Reading the interface of a helical minibinder

The starting design is a 71-residue minibinder made of two helices joined by a loop. It lies against a mostly helical surface of its target, a protein from Desulfotalea psychrophila annotated as related to transcription regulators.

Target sequence: MLSHPYLATKEIRSYSQKDSQRDRKRWYQAKATLDKKKNNKQNQQFMQDTYLEATSAILKTMGHPIRLKVLYLLLEGECSTGELLAQLQTSHPNLSQHLNILRAQGLVTSKRDHTFIRNSITDKRIRKMLIDLRSFFQPEQTNSK

Starting design: SKEEALEEAERISDEMVAEAEALVEEARRRRRRGSSGEDREAVRRLIIKAAITYAASWAYLLQALRRVLNS

Predicted complex (target, then binder):
Amino acid sequence: MLSHPYLATKEIRSYSQKDSQRDRKRWYQAKATLDKKKNNKQNQQFMQDTYLEATSAILKTMGHPIRLKVLYLLLEGECSTGELLAQLQTSHPNLSQHLNILRAQGLVTSKRDHTFIRNSITDKRIRKMLIDLRSFFQPEQTNSK
Amino acid sequence: SKEEALEEAERISDEMVAEAEALVEEARRRRRRGSSGEDREAVRRLIIKAAITYAASWAYLLQALRRVLNS
């Protein structure tokens, strides 16, 4: 299972300025298409069916103080459950329950390394979300790139 | 095919990420220009929309991946 591109420890590619420019151009094109599709009921229904329930579940999962702090700790690198516990004011059973909730929504991936469970953020898209949002919740961050 | 479905899902998810990144960039520009109440409210709205768009991009891709893995 380690080798599956999505579920494995993905190789975190450096996000270049060329990549950012290409993604921004794609966004403008998609936004224009989406604006035209908003006037079409069929396209509106498609977006709502995909958007609301699953998006709500992701946001609800992230909206707990312990789970959000776990996600931000994992931005610094993968951690064992013990390393996470040392940084949190909670019990081991409670942390384990929160990690299960994060795994169920695919926000955290865990793999066994001998006797340790190593936890990491599942995908670069989740990492980007957390980095971007952190800059508005931690106003004293001056060394972010 | 399953590969085609995943590729399409990744493309759509990447478009949502690009939308979210643009919203964040606009919020950064607004925060740098000023600190008026109107600017702070605009920044807040942009960041909320970006967070929703990021969450939607992941929810969409995760559902597509789960369908492929279960089929």

The binder's first helix offers Asp14, Glu21 and Arg28, which form salt bridges with the target's Arg125, Lys128 and Asp132, respectively. The second helix supplies much of the nonpolar contact. Its Tyr54 lies against the target's Met129 and Asp132, and its Trp58 sits among the target's Ile58, Gly106, Thr122, Asp123 and Ile126. Both helices meet the target's Phe136.

All structures and effects on binding here are computational judgments from a model of the interface, not measurements. Each mutant is compared with the baseline, the best design up to that point.

We begin with I47V, and predicted affinity rises. The binder's Ile47, on the second helix, rests against the target's Phe136, and valine keeps that contact with one carbon fewer. The pose shifts, adding a salt bridge from the binder's Glu10 to the target's Arg125 and a hydrogen bond from its Arg31 to the target's Ser135. The smaller side chain may let the helices settle more comfortably. This mutant becomes the baseline.

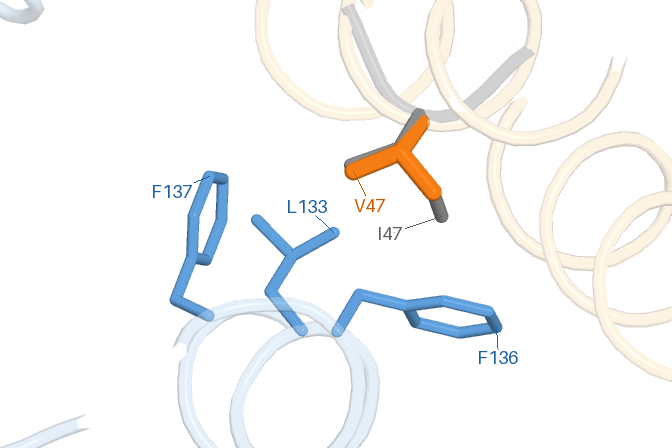
I47V near the target's Leu133, Phe136 and Phe137, with the old binder laid onto the new pose and, as in all close-ups, the old side chain gray, the new one orange and target residues blue. The close-ups each come from a single predicted structure, whose polar contacts are dashed; the discussion ignores those that don't recur across predictions.

With A51P, the modelled interface deteriorates sharply. The binder's Ala51 only grazes the target's Leu59 and Leu133, whereas proline packs against the target's Met129 and Leu133 in a different pose. Proline lacks the amide hydrogen that a helix needs, so it probably distorts the second helix at a cost the added packing cannot repay.

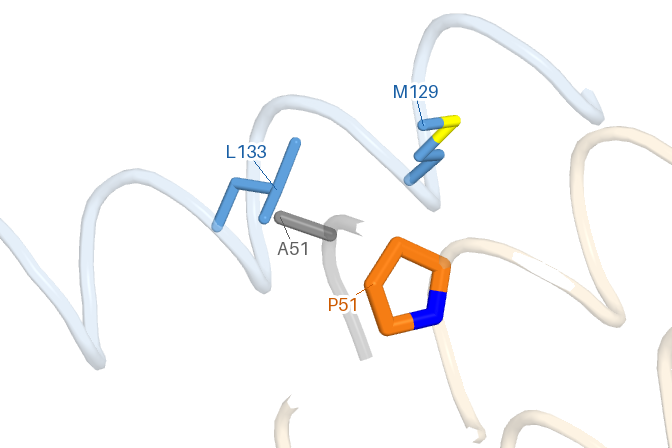
A51P beside the target's Met129 and Leu133.

The Y54F mutant is a much poorer predicted binder. The binder's Tyr54 packs against the target's Met129 and Asp132 and hydrogen bonds to that aspartate. Phenylalanine keeps the ring but drops the hydroxyl, and the model can no longer place the binder reliably. The likely lesson is that a ring lying against a carboxylate benefits from offering it a hydrogen bond.

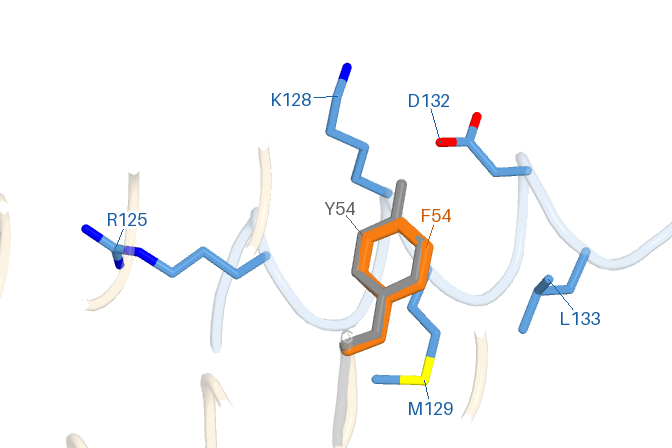
Y54F laid onto the earlier pose, near the target's Lys128, Met129, Asp132 and Leu133.

Combining S13H and A27V makes predicted affinity fall steeply. On the first helix, Ser13 brushes the target's Arg125 and Ala27 lies against the target's Phe136. Both swaps add bulk, and no dependable pose emerges. Crowding is plausible at either site, but the two effects cannot be separated.

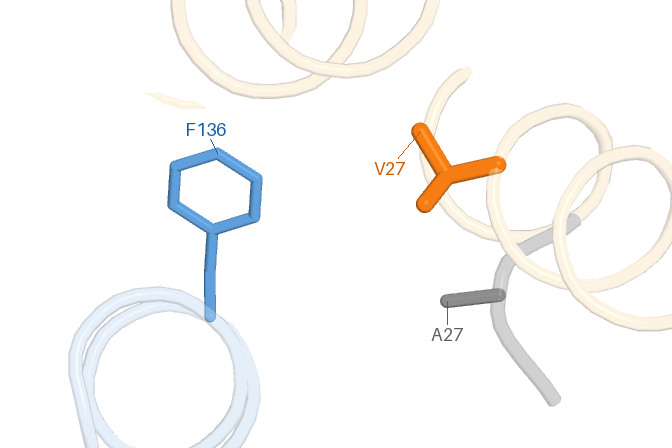
A27V beside the target's Phe136.

E7I together with E15A leaves predicted affinity about level. Neither of these first-helix glutamates holds a steady contact with the target, and nor do their replacements. The pose moves, but the two charges appear dispensable, and the baseline stays.

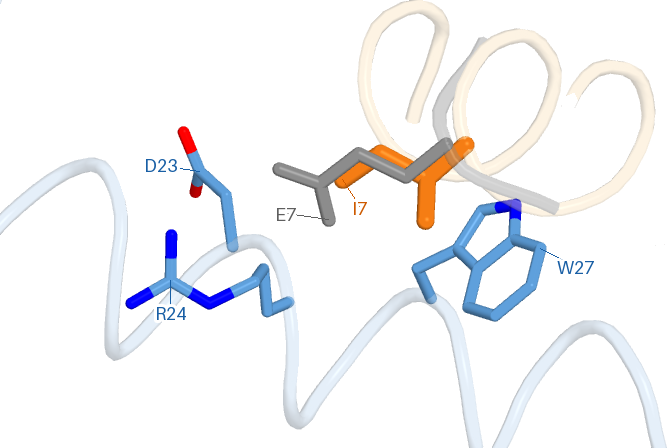
E7I near the target's Asp23, Arg24 and Trp27, with the old binder laid onto the new pose.

S13T gives a far poorer predicted binder. Where serine just reaches the target's Arg125, threonine packs against it and forms a hydrogen bond, and the binder's Val24 picks up the target's Phe136. But in the shifted pose, the binder's Arg31 loses a hydrogen bond to the target's Ser135, and its Leu61 and Gln63 leave the target's Arg125 and Ala54. A local gain seems to be paid for across the interface, perhaps because position 13 has little room for more than serine.

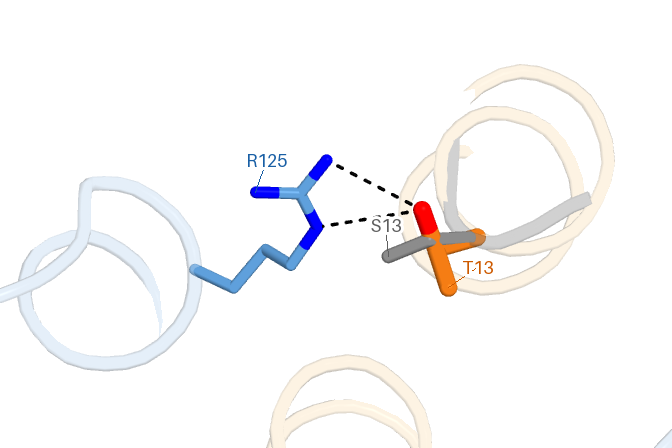
S13T beside the target's Arg125, with the old binder laid onto the new pose.

Under I52D, the modelled interface deteriorates severely. The binder's Ile52 lightly touches the target's Thr55 and Leu59, and with aspartate there the binder finds no convincing placement. A carboxylate is costly to strip of water beside a leucine, and aspartate is also a poor helix former. Either could explain the result.

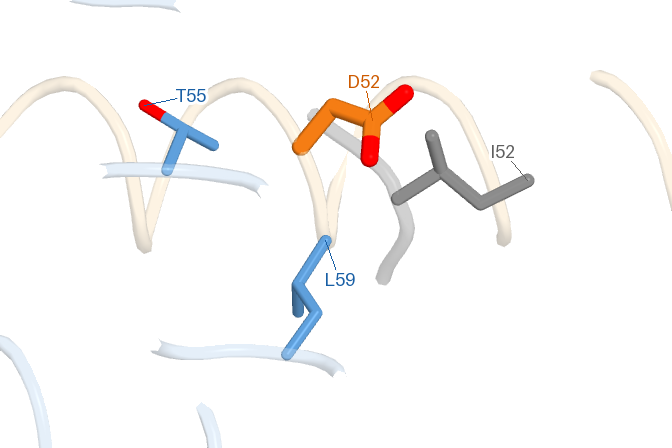
I52D beside the target's Thr55 and Leu59.

R11Q makes little difference to predicted affinity. The binder's Arg11, on the first helix, lies near the like-charged Arg26 of the target, while glutamine has no steady partner. Removing that possible repulsion brings no net benefit. As the pose shifts, the binder's Ala51 gains packing with the target's Leu133, and its Arg31 gives up a hydrogen bond to the target's Ser135. The swap is not kept.

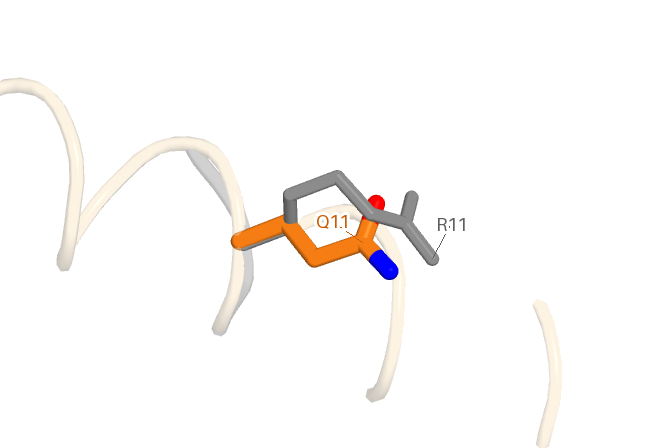
R11Q, with the old binder laid onto the new pose and no target residue close enough to draw.

The E4S mutant is about as good a predicted binder as the baseline, which remains in place. Position 4, near the start of the first helix, makes no lasting target contact with either side chain. The pose shifts and the binder's Arg31 again loses a hydrogen bond to the target's Ser135, suggesting that this bond matters little alone.

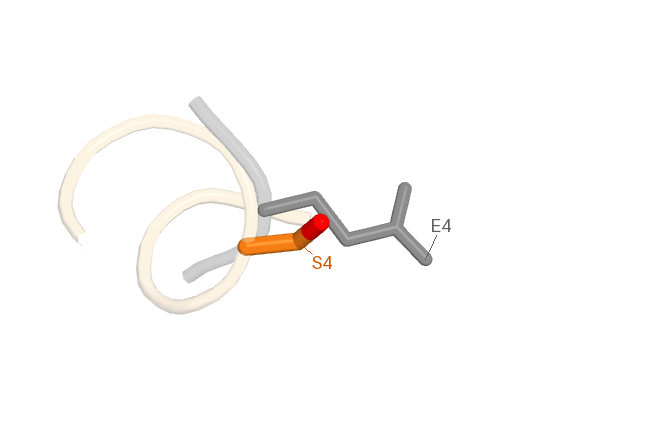
E4S, with the old binder laid onto the new pose and no target residue within drawing range.

With A56G and L65K together, the modelled interface improves. Both lie on the second helix. Ala56 only skims the target's Thr55, whereas Gly56 makes a backbone hydrogen bond to the target's Tyr51. Leu65 has no steady partner, while Lys65 just reaches the target's Asp123. The pose shifts, and the binder's Glu10 loses its salt bridge to the target's Arg125. Glycine may allow a closer approach, and lysine may add a weak attraction, but neither can be credited alone. Both join I47V in the baseline.

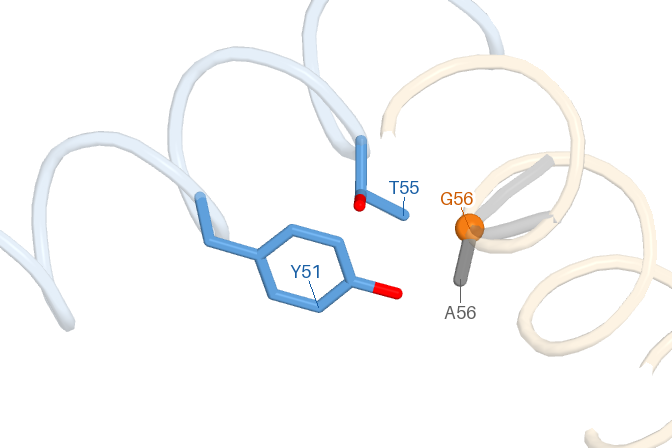
A56G beside the target's Tyr51 and Thr55, with the old binder laid onto the new pose.

Predicted affinity falls a long way with R28F. The binder's Arg28 does two jobs, pairing with the target's Asp132 and packing against the target's Phe136. Phenylalanine packs against the target's Ser135 and Phe136 but cannot form a salt bridge. In the shifted pose, the binder's Arg31 also loses its hydrogen bond to the backbone of the target's Ser135. Packing alone seems a poor substitute for the charge pair.

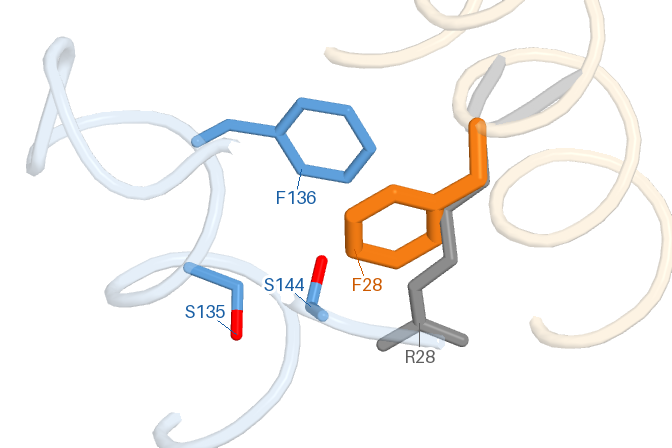
R28F near the target's Ser135, Phe136 and Ser144, with the old binder laid onto the new pose.

E26N has no clear effect on the modelled interface and is set aside. Although the binder's neighboring Ala27 and Arg28 both touch the target, position 26 has no steady contact as glutamate or asparagine. Adjacent residues in a helix point in quite different directions.

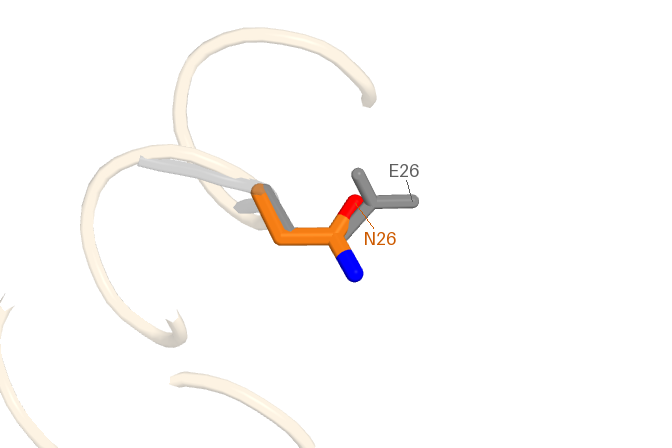
E26N, with the old binder laid onto the new pose and no target residue nearby to draw.

Pairing A42K with Y54F yields a poorer predicted binder. Position 42, on the second helix, stays clear of the target before and after. Phe54 packs against the target's Met129, Asp132 and Leu133 but lacks tyrosine's hydrogen bond. The pose shifts, the binder's Arg28 loses its salt bridge to the target's Asp132, and its Glu21 stops packing against the target's Lys128. Since Y54F alone hurt an earlier baseline, the missing hydroxyl is the likelier cause.

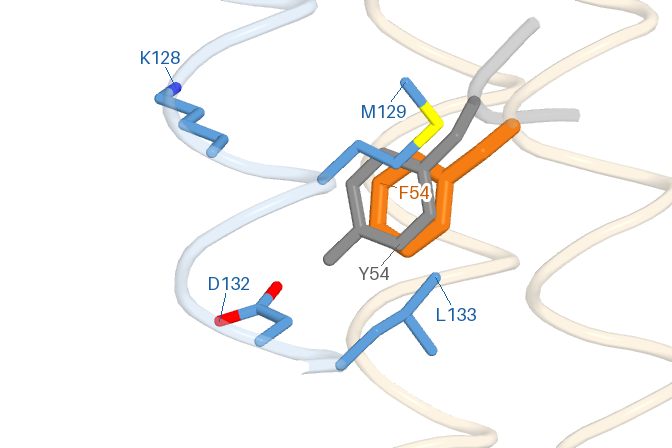
Y54F among the target's Lys128, Met129, Asp132 and Leu133.

Predicted affinity holds roughly steady under D14E and L23F. The binder's Asp14 forms a salt bridge with the target's Arg125, whereas the longer glutamate only brushes the target's Lys124 and Arg125. Position 23 has no steady contact either way. Elsewhere, the binder's Met16 gains the target's Tyr51, its Trp58 moves a hydrogen bond from the backbone of the target's Gln105 to that of Gly106, and its Leu61 and Leu62 lose their packing. These changes may offset one another, and neither swap is kept.

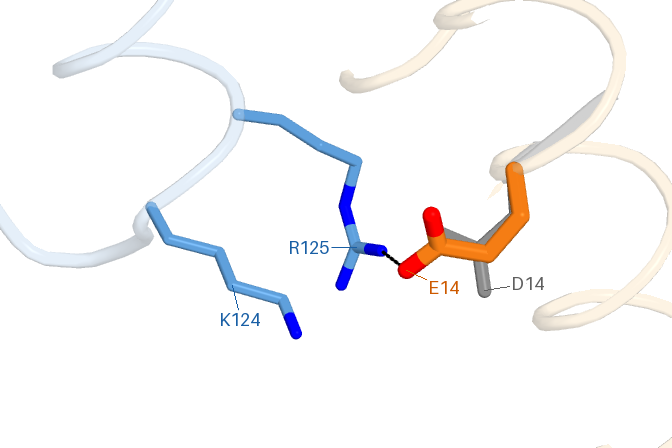
D14E beside the target's Lys124 and Arg125, with the old binder laid onto the new pose.

S35D leaves the modelled interface no better and no worse. The position is in the binder's loop, where neither serine nor aspartate engages the target, although the pose shifts. The baseline is retained.

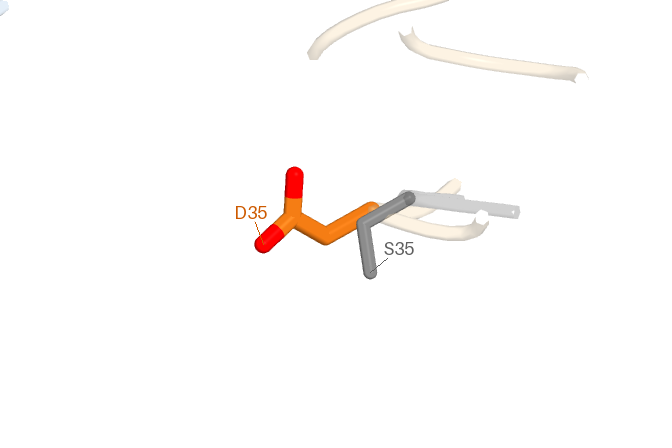
S35D, with no target residue close enough to draw.

For K49Q, predicted affinity is essentially unchanged. Neither lysine nor glutamine at this second-helix position finds a steady partner on the target. The pose moves, but the charge seems unimportant, and the swap is dropped.

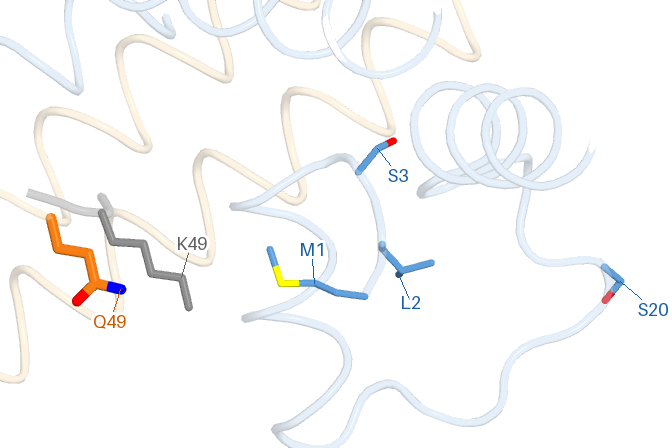
K49Q near the target's Met1, Leu2, Ser3 and Ser20.

The D39N mutant matches the baseline as a predicted binder and does not replace it. The swap turns a carboxylate into an amide early in the second helix, where neither group has a lasting target contact.

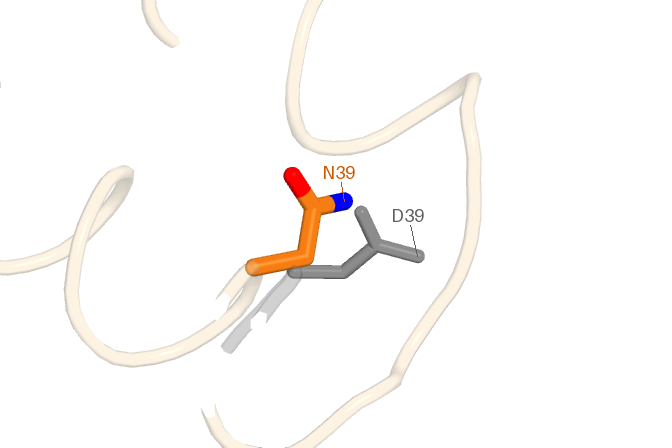
D39N, with no target residue within drawing range.

R29K with K49R also leaves predicted affinity about where it was. Both swaps preserve positive charge. The binder's position 29 remains out of contact, while Arg49, unlike lysine, grazes the target's Tyr15. The pose shifts and the binder's Met16 gains packing with the target's Tyr51, but these additions apparently count for little, and the baseline stands.

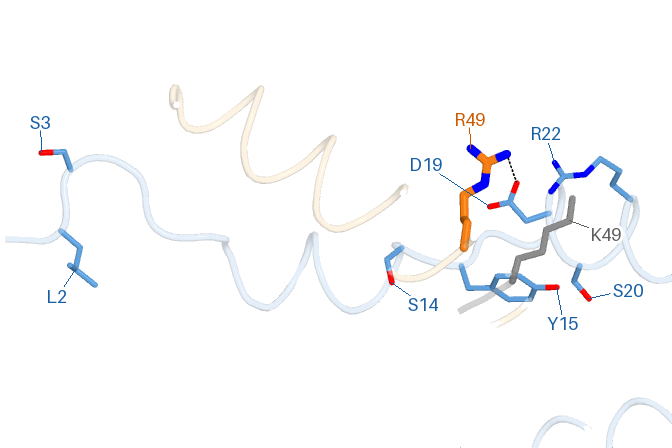
K49R near the target's Ser14, Tyr15, Asp19, Ser20 and Arg22.

With S13M and A59L, the modelled interface deteriorates greatly. The binder's Ser13 sits at the edge of the target's Arg125, and its Ala59 fits against the target's Ala54 and Thr55. With both enlarged, no reliable pose is found. Leucine may not fit between the closely apposed helices, but every larger residue tried at position 13 also belongs to a much poorer mutant, so the cause remains open.

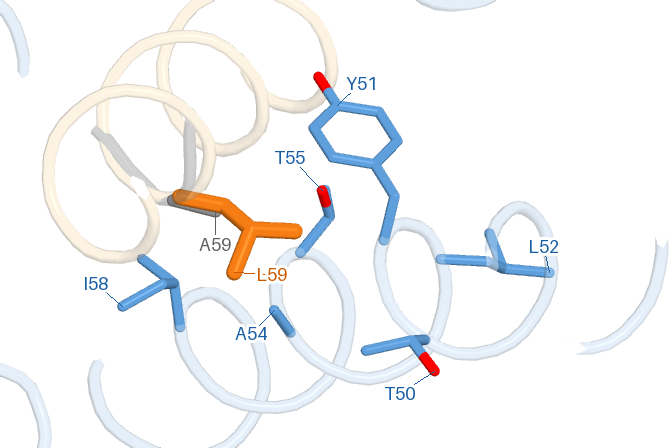
A59L laid onto the earlier pose, near the target's Tyr51, Ala54, Thr55 and Ile58.

The best design overall carries I47V, A56G and L65K. It is a far better predicted binder than the starting design, and its interface is modelled with confidence.

Final design: SKEEALEEAERISDEMVAEAEALVEEARRRRRRGSSGEDREAVRRLVIKAAITYAGSWAYLLQAKRRVLNS

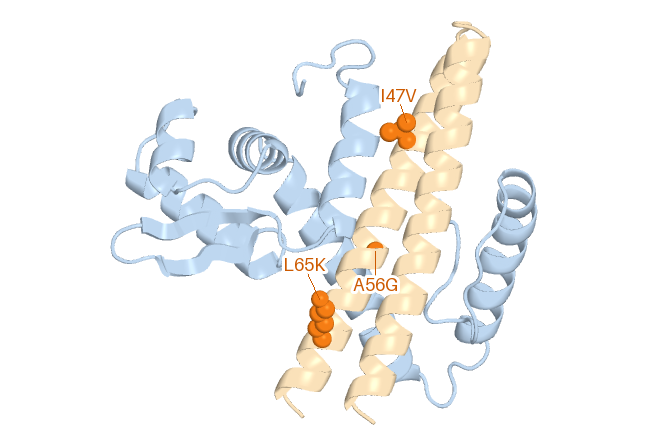
The whole final complex, with the target pale blue, the binder pale orange and the side chains that differ from the start as orange spheres.

The predictions favor a binder that combines close nonpolar packing with well-placed polar groups. The clearest preferences concern the target's Asp132, which is best met by tyrosine at binder position 54 and arginine at 28. The target's Phe136 is covered by the binder's Val24, Ala27, Val43 and Val47, along with Arg28 and Arg31, and valine is preferred to isoleucine at 47.

The binder's Trp58 makes broad contact around the target's Ile58 and Ile126, and its Glu21 pairs with the target's Lys128, though neither was varied. Its Asp14 pairs with the target's Arg125, but glutamate is tolerated there alongside L23F. Small residues at binder positions 55, 56 and 59 line the target helix running from Tyr51 to Leu59, with Gly56 favored in company with Lys65.

The predictions argue against proline at binder position 51, aspartate at 52, phenylalanine at 28 or 54, and anything larger than serine at 13. Added bulk at 27 and 59 is suspect, though never tested alone. Swaps confined to positions without steady target contacts leave predicted affinity about the same.